# A nanobody against an ECF sigma factor from Ekhidna

The surface that the nanobody covered was mostly helical, with nonpolar side chains set among acidic and basic ones. It belonged to an RNA polymerase sigma-70 factor of the ECF subfamily, from Ekhidna. All structures and effects on binding described here are a prediction model's presumably sensible guesses, and none was measured.

Target sequence: MSHNLYHKEILPASDGMYRYALSIVREPETAKDIVQDCLTKIWSIRKDLDKVEKVNAWAFRIVRNRCIEILRRNRYADLDEKVVNMRHSDPVEEQAITNDFMSLMRKVLKELPVKQQEVFHLREVEDMSYQDIAETCGLTESDVKVNIHRARKKVKEAMQKIDAYGIAN

Starting nanobody: EVQLVESGGGLVQAGGSLRLSCAASGFFFGMNIMGWYRQAPGKQRVVVASITPVGITNYANSVKGRFTISRDNAKNTVYLQMNSLKPEDTAVYYCAREPPFYPFNPISWGQGTQVTVSS

Residues are numbered sequentially along each chain, without an antibody numbering scheme. Each variant was made from the working design, the best up to that point, and compared with it. Edited residues always belong to the binder.

## R97K, F101L and F104P

The first variant exchanged an arginine and two phenylalanines in CDR3. Their original contacts were unknown, since the starting nanobody could not be placed reliably on the target. The edits were predicted to be very helpful, and the variant became the working design.

K97 formed a salt bridge with target D127. L101 lay against target R106, L109 and V125, with a backbone hydrogen bond to that arginine. P104 rested on target D15 and made a backbone hydrogen bond to target R19. Leucine may have fitted better than a broad ring, and proline may have stiffened the loop, but the gain could not be assigned to any one edit.

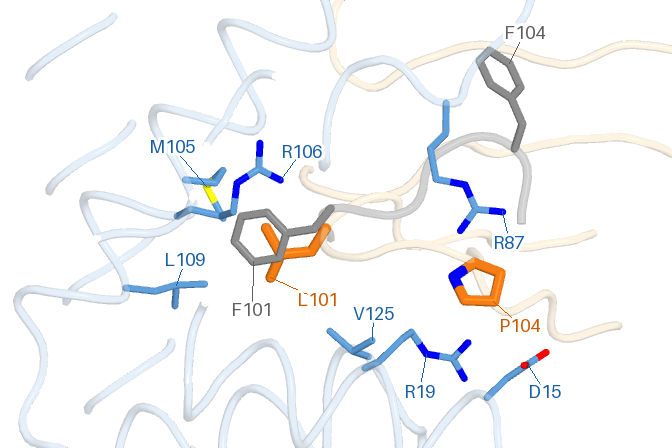
F101L and F104P near target D15, R19, R106, L109 and V125, with old side chains in gray, new ones in orange and target residues in blue. In every panel, a dashed line is a polar contact in that particular model; some don't hold up in repeat predictions, and the text doesn't count them.

## M31L and P53I

M31 in CDR1 had touched target F120, and P53 in CDR2 had touched target F101. Replacing them with leucine and isoleucine was predicted to be harmless, and the working design stood. Both contacts survived, while L31 also reached target M105, and binder I53 and L101 reached target M102. This nonpolar patch apparently accepted other aliphatic shapes without rewarding the extra contact.

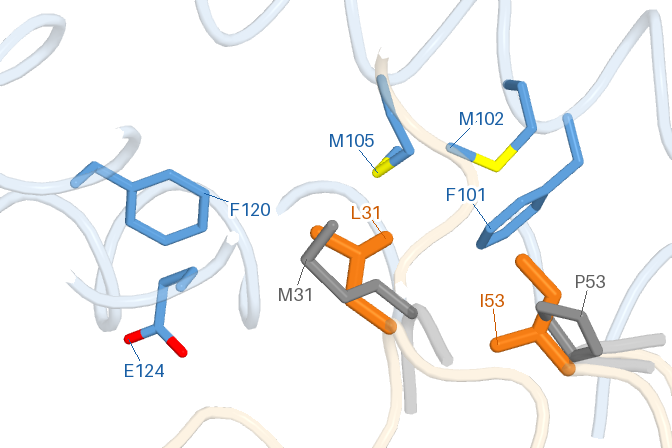
M31L and P53I beside target F101, M102, M105 and F120.

## G26Y, P53G and P99A

The backbone of G26 in CDR1 had hydrogen-bonded to target R123 and R152, while P53 had leaned on target F101 and P99, in CDR3, on target V125. The three edits were predicted to be very harmful and were dropped. No dependable pose remained to inspect. Losing a flexible glycine and two rigid prolines could have reshaped any of the three loops.

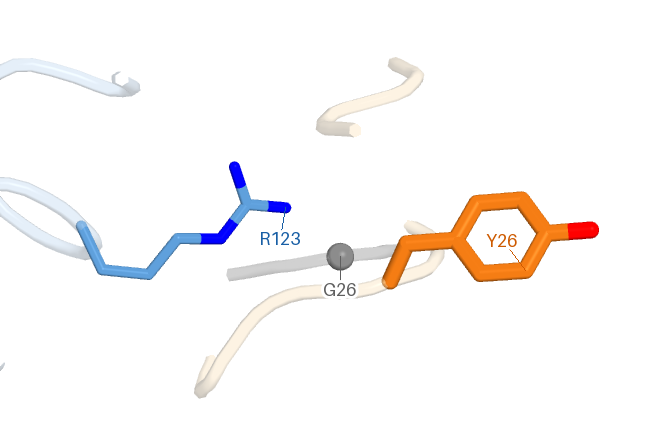
G26Y beside target R123.

## I56S

This edit put a small polar serine in place of I56 in CDR2, which had lain against target E94 and I97. It was predicted to be harmless but was not kept. S56 found no lasting partner, and binder G26 lost its hydrogen bond to target R152, suggesting that these contacts contributed little.

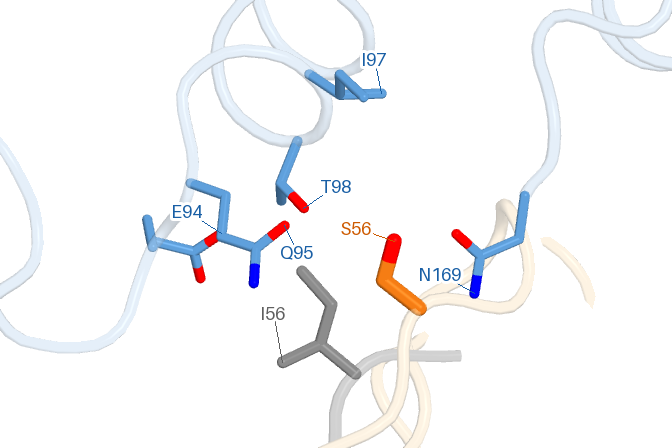
I56S near target E94, I97 and T98.

## V54L, P99L and P104L

Leucine replaced three residues: V54 in CDR2, which had touched target F101; P99, which had touched target V125; and P104, which had engaged target D15 and R19. The combination was predicted to be very harmful and was discarded. The nanobody no longer had a credible placement. Added bulk or a looser CDR3 might have been responsible.

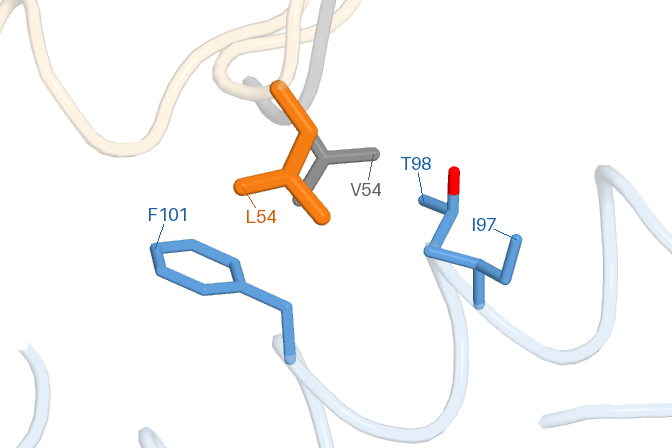
V54L, laid onto the earlier design's pose, near target I97, T98 and F101.

## P99N

Here the proline resting on target V125 became asparagine, with no other edit. The change was predicted to be very harmful, so the working design stayed. N99 only grazed target R19 and V125. Binder G26 lost its hydrogen bond to target R152, and binder Y102 its contact with target R106. In this setting, asparagine seemed to give up nonpolar contact without finding a partner for its amide.

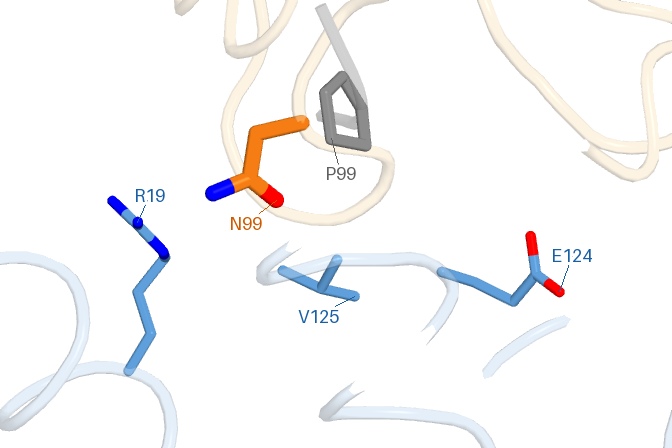
P99N near target R19, E124 and V125.

## P99N and P106K

The same asparagine was next paired with a lysine further along CDR3. Both outgoing prolines had touched target V125, and P106 had also touched target R19. The pair was predicted to be helpful and entered the working design.

N99 now hydrogen-bonded to the backbone of target E124 and lay against target V125. K106 formed a salt bridge with target D127, rested on target E126 and bonded to its backbone, although it also approached the like charge of target R19. Binder P103 gained contact with target L22, while binder F28 left target F120.

Only the lysine distinguished this variant from the previous one. It probably anchored the loop on the acidic stretch, bringing the asparagine within reach of a partner.

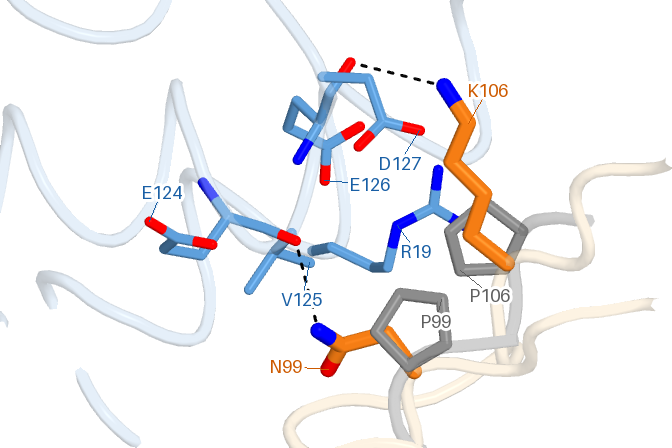
P106K and P99N beside target R19 and E124 through D127.

## V54I, P103Q and S108K

V54 had touched target F101. In CDR3, P103 had touched target L22, and S108 had hydrogen-bonded to target D127. Predicted to be very harmful, the three edits were set aside. I54 added contact with target I97, but Q103 shifted to target M86, and K108 scarcely reached target D127. The lost proline or hydrogen bond may have outweighed gains elsewhere. Placing a lysine near an aspartate did not guarantee a salt bridge.

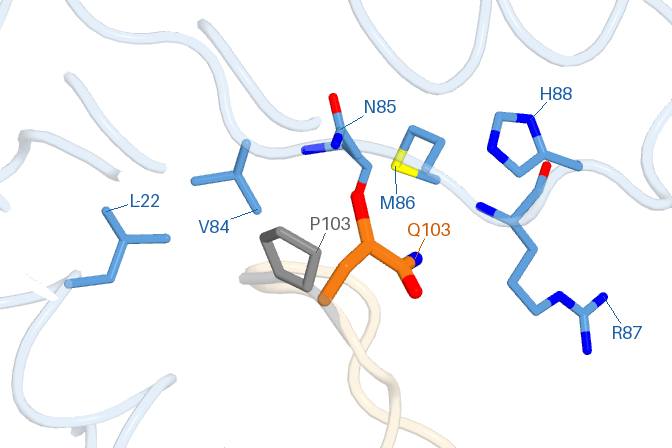
P103Q near target L22 and M86.

## P104Q

Glutamine replaced the proline that had rested on target D15 and bonded through its backbone to target R19. This edit was predicted to be very harmful and was rejected. Q104 kept only a glancing contact with target R19, and binder L101 slipped off target V125. A new salt bridge from binder E1 to target R123 did not compensate. The proline ring likely supplied both a snug fit and a favorable backbone shape.

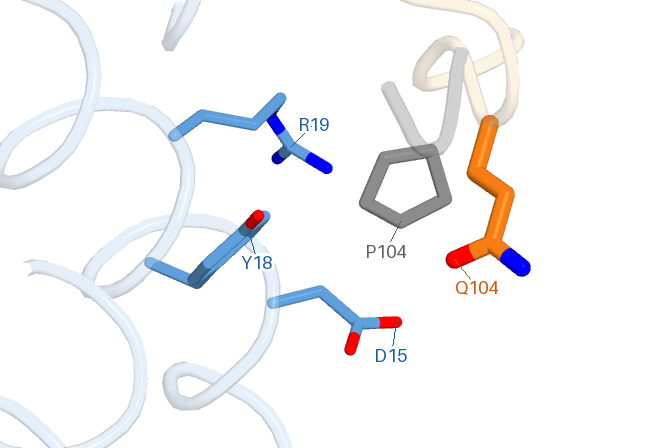
P104Q beside target D15, Y18 and R19.

## K97R and N99S

K97 had paired with target D127, while N99 had engaged target V125 and the backbone of target E124. Arginine and serine in their places were predicted to be harmless, leaving the working design unchanged. S99 hardly met the target, but R97 kept the salt bridge and bonded to the backbone of target E124, perhaps taking over the asparagine's role.

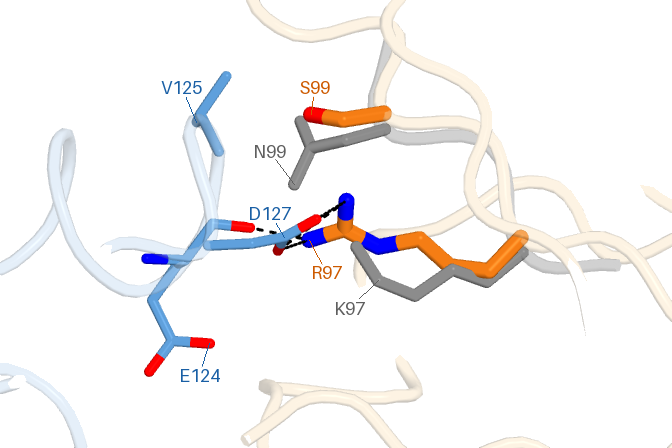
K97R and N99S near target E124, V125 and D127.

## F28Y, Y102L and P104E

F28 in CDR1 had lain against target V155, K156 and M159, with a backbone hydrogen bond to target E124. Y102 in CDR3 had sat among target R19, L22, S23, R106 and H121, and P104 had engaged target D15 and R19. Together the edits were predicted to be very harmful, and none was retained.

There was no trustworthy pose to explain why. Glutamate removed a proline already seen to be sensitive and might have repelled target D15, so the other two edits could not be judged separately.

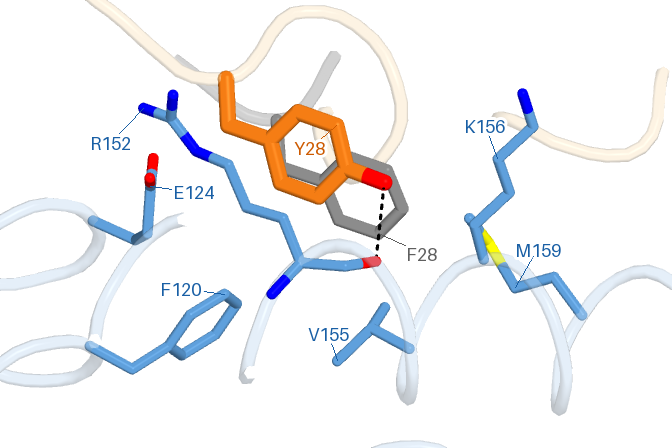
F28Y among target F120, E124, V155, K156 and M159.

## F28M

This time F28 alone changed, exchanging the ring that lay on target V155, K156 and M159 for methionine. The edit was predicted to be helpful and was carried forward.

M28 kept the backbone hydrogen bond to target E124 and nestled among target F120, E124, R152, V155 and K156. Binder M31 took over the contact with target M159, while binder Y102 lost touch with target R106. A flexible, unbranched side chain probably followed this surface more closely than a rigid ring could. Charged neighbors can suit methionine, because their side chains have nonpolar stems.

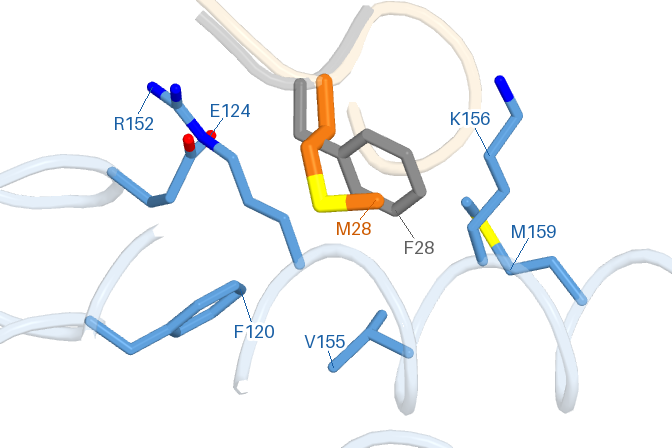
F28M among target F120, E124, R152, V155, K156 and M159.

## I33Q and P100L

I33 in CDR1 had made no persistent target contact, whereas P100 in CDR3 had touched target M102 and made a backbone hydrogen bond to target R106. The two edits were predicted to be harmless and were not adopted. Q33 remained unengaged, and L100 kept the nonpolar contact but lost the hydrogen bond. Neither that bond nor this particular proline appeared essential.

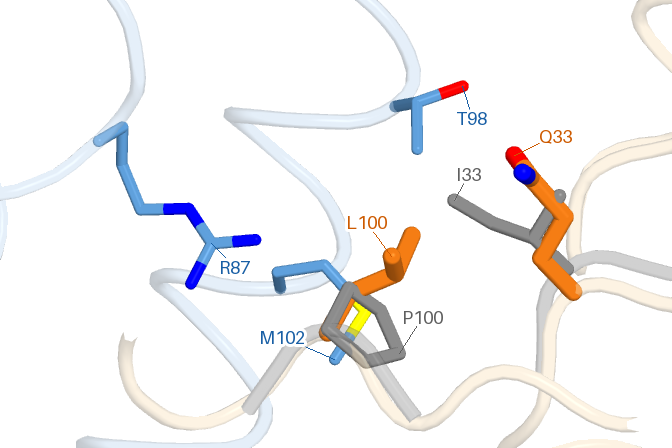
P100L and I33Q with target R87, T98 and M102.

## F27K

Lysine replaced F27, a CDR1 residue that had only brushed target E124. The edit was predicted to be very harmful and was dropped. K27 reached target R152, but binder M28 lost its hydrogen bond to target E124 and its contact with target K156. Binder T52 also lost its hydrogen bond to target T98. The ring may have supported CDR1 from within, positioning its neighbor for binding.

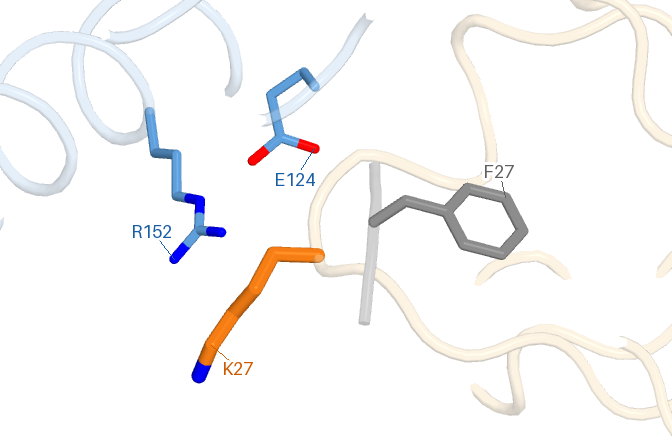
F27K near target E124 and R152.

## I56S, N99S and K106Y

I56 had touched target E94, and N99 had engaged target E124 and V125. K106 had lain on target R19, bonded to the backbone of target E126 and paired with target D127. The variant was predicted to be harmful and was not kept.

The serines made little or no contact. Y106 touched target R19 and hydrogen-bonded to target D127, but the salt bridge and the bond to target E126 were gone. Losing the lysine was the likeliest cause, since both serines had been tolerated before, although N99S only alongside K97R.

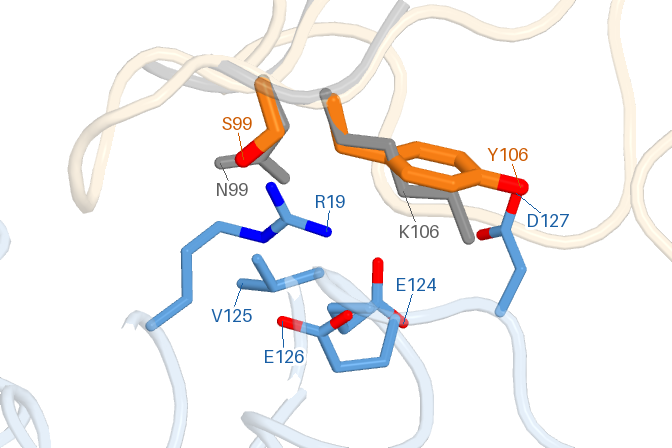
K106Y and N99S beside target R19 and E124 through D127.

## P104S

A small serine took the place of the proline that met target D15 and R19. It was predicted to be very harmful, and the proline stayed. S104 preserved the backbone hydrogen bond to target R19 but no longer touched target D15. Binder T52 also lost its hold on target T98, and binder P100 its bond to target R106. The surviving hydrogen bond was apparently insufficient without the ring's fit or rigidity.

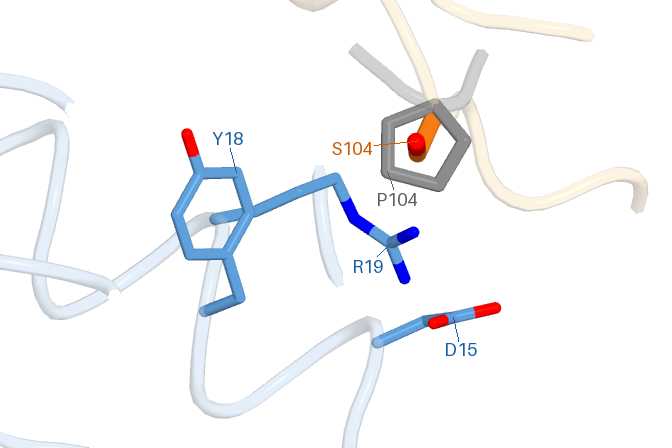
P104S beside target D15, Y18 and R19.

## F27Y

This edit added a hydroxyl to the ring that had grazed target E124. It was predicted to be harmless, and the working design was unchanged. Y27 made only faint contact with target E124 and R152. Tolerance of tyrosine, set against the result for lysine, supported a structural role for an aromatic ring here.

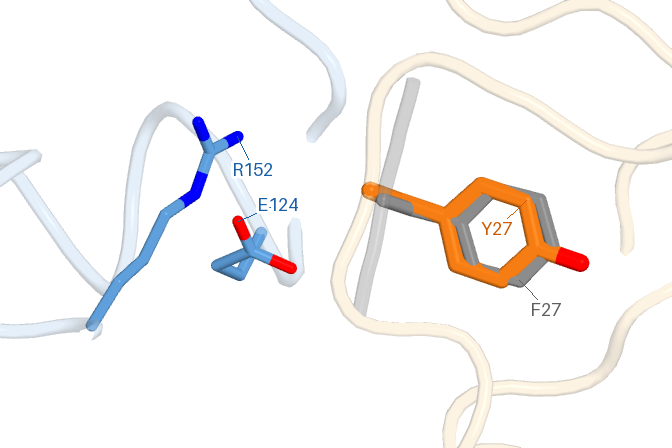
F27Y near target E124 and R152.

## V54M, L101M and P104W

V54 had touched target I97, T98, F101 and I167. L101 had engaged target M102, R106, L109 and V125, and P104 had met target D15 and R19. These edits were predicted to be very harmful and were discarded.

M54 traded target T98 for A168. M101 lost target L109 and V125 and the hydrogen bond to target R106, while W104 lay on target D15 and Y18 without bonding to target R19. Binder T52 again parted from target T98. The proline's removal might have been enough, though the other edits could have contributed.

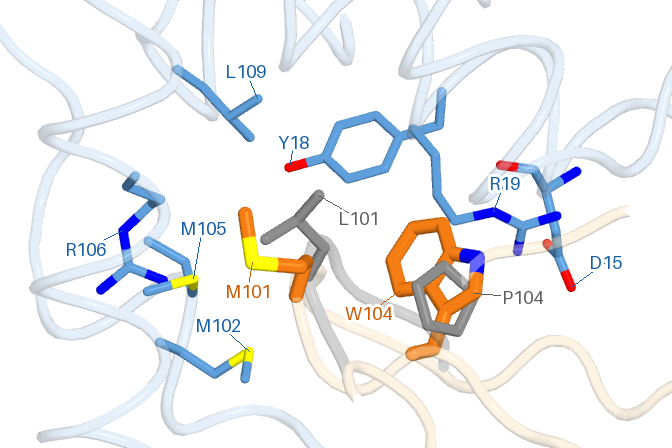
L101M and P104W near target D15, Y18, R19, M102, R106 and L109.

## The final design and what the target favored

The best design overall was the one reached with F28M, which also carried R97K, P99N, F101L, F104P and P106K. It was predicted to be far better than the start, with a confidently modelled interface.

Final sequence: EVQLVESGGGLVQAGGSLRLSCAASGFMFGMNIMGWYRQAPGKQRVVVASITPVGITNYANSVKGRFTISRDNAKNTVYLQMNSLKPEDTAVYYCAKENPLYPPNKISWGQGTQVTVSS

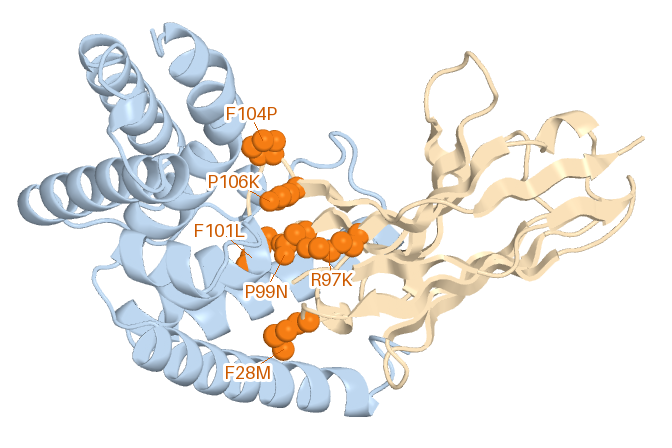
The final complex, with the target in pale blue, the binder in pale orange and side chains that differ from the start as orange spheres.

The predictions favored a CDR3 that combined shape with charge. Proline at binder position 104 was the clearest preference, as every variant that replaced it fared much worse. Nearby, binder L101 and Y102 covered a mixed nonpolar and basic surface, although neither was edited alone. The target's acidic stretch from E124 to D127 suited positive side chains at binder positions 97 and 106, supported by hydrogen bonds from binder N99 and S108. Asparagine at 99 was favored only together with lysine at 106.

In CDR1, the predictions preferred methionine to phenylalanine at 28 and an aromatic ring to lysine at 27. Aliphatic residues at binder positions 31, 53 and 54 matched the patch around target F101 and F120. Binder T52 was never edited, but its bond to target T98 vanished in several harmful variants. Binder positions 33, 56 and 100 tolerated the changes tried. Above all, the predictions argued against replacing proline 104, removing the ring at 27 or, less certainly, giving up the positive charge at 106.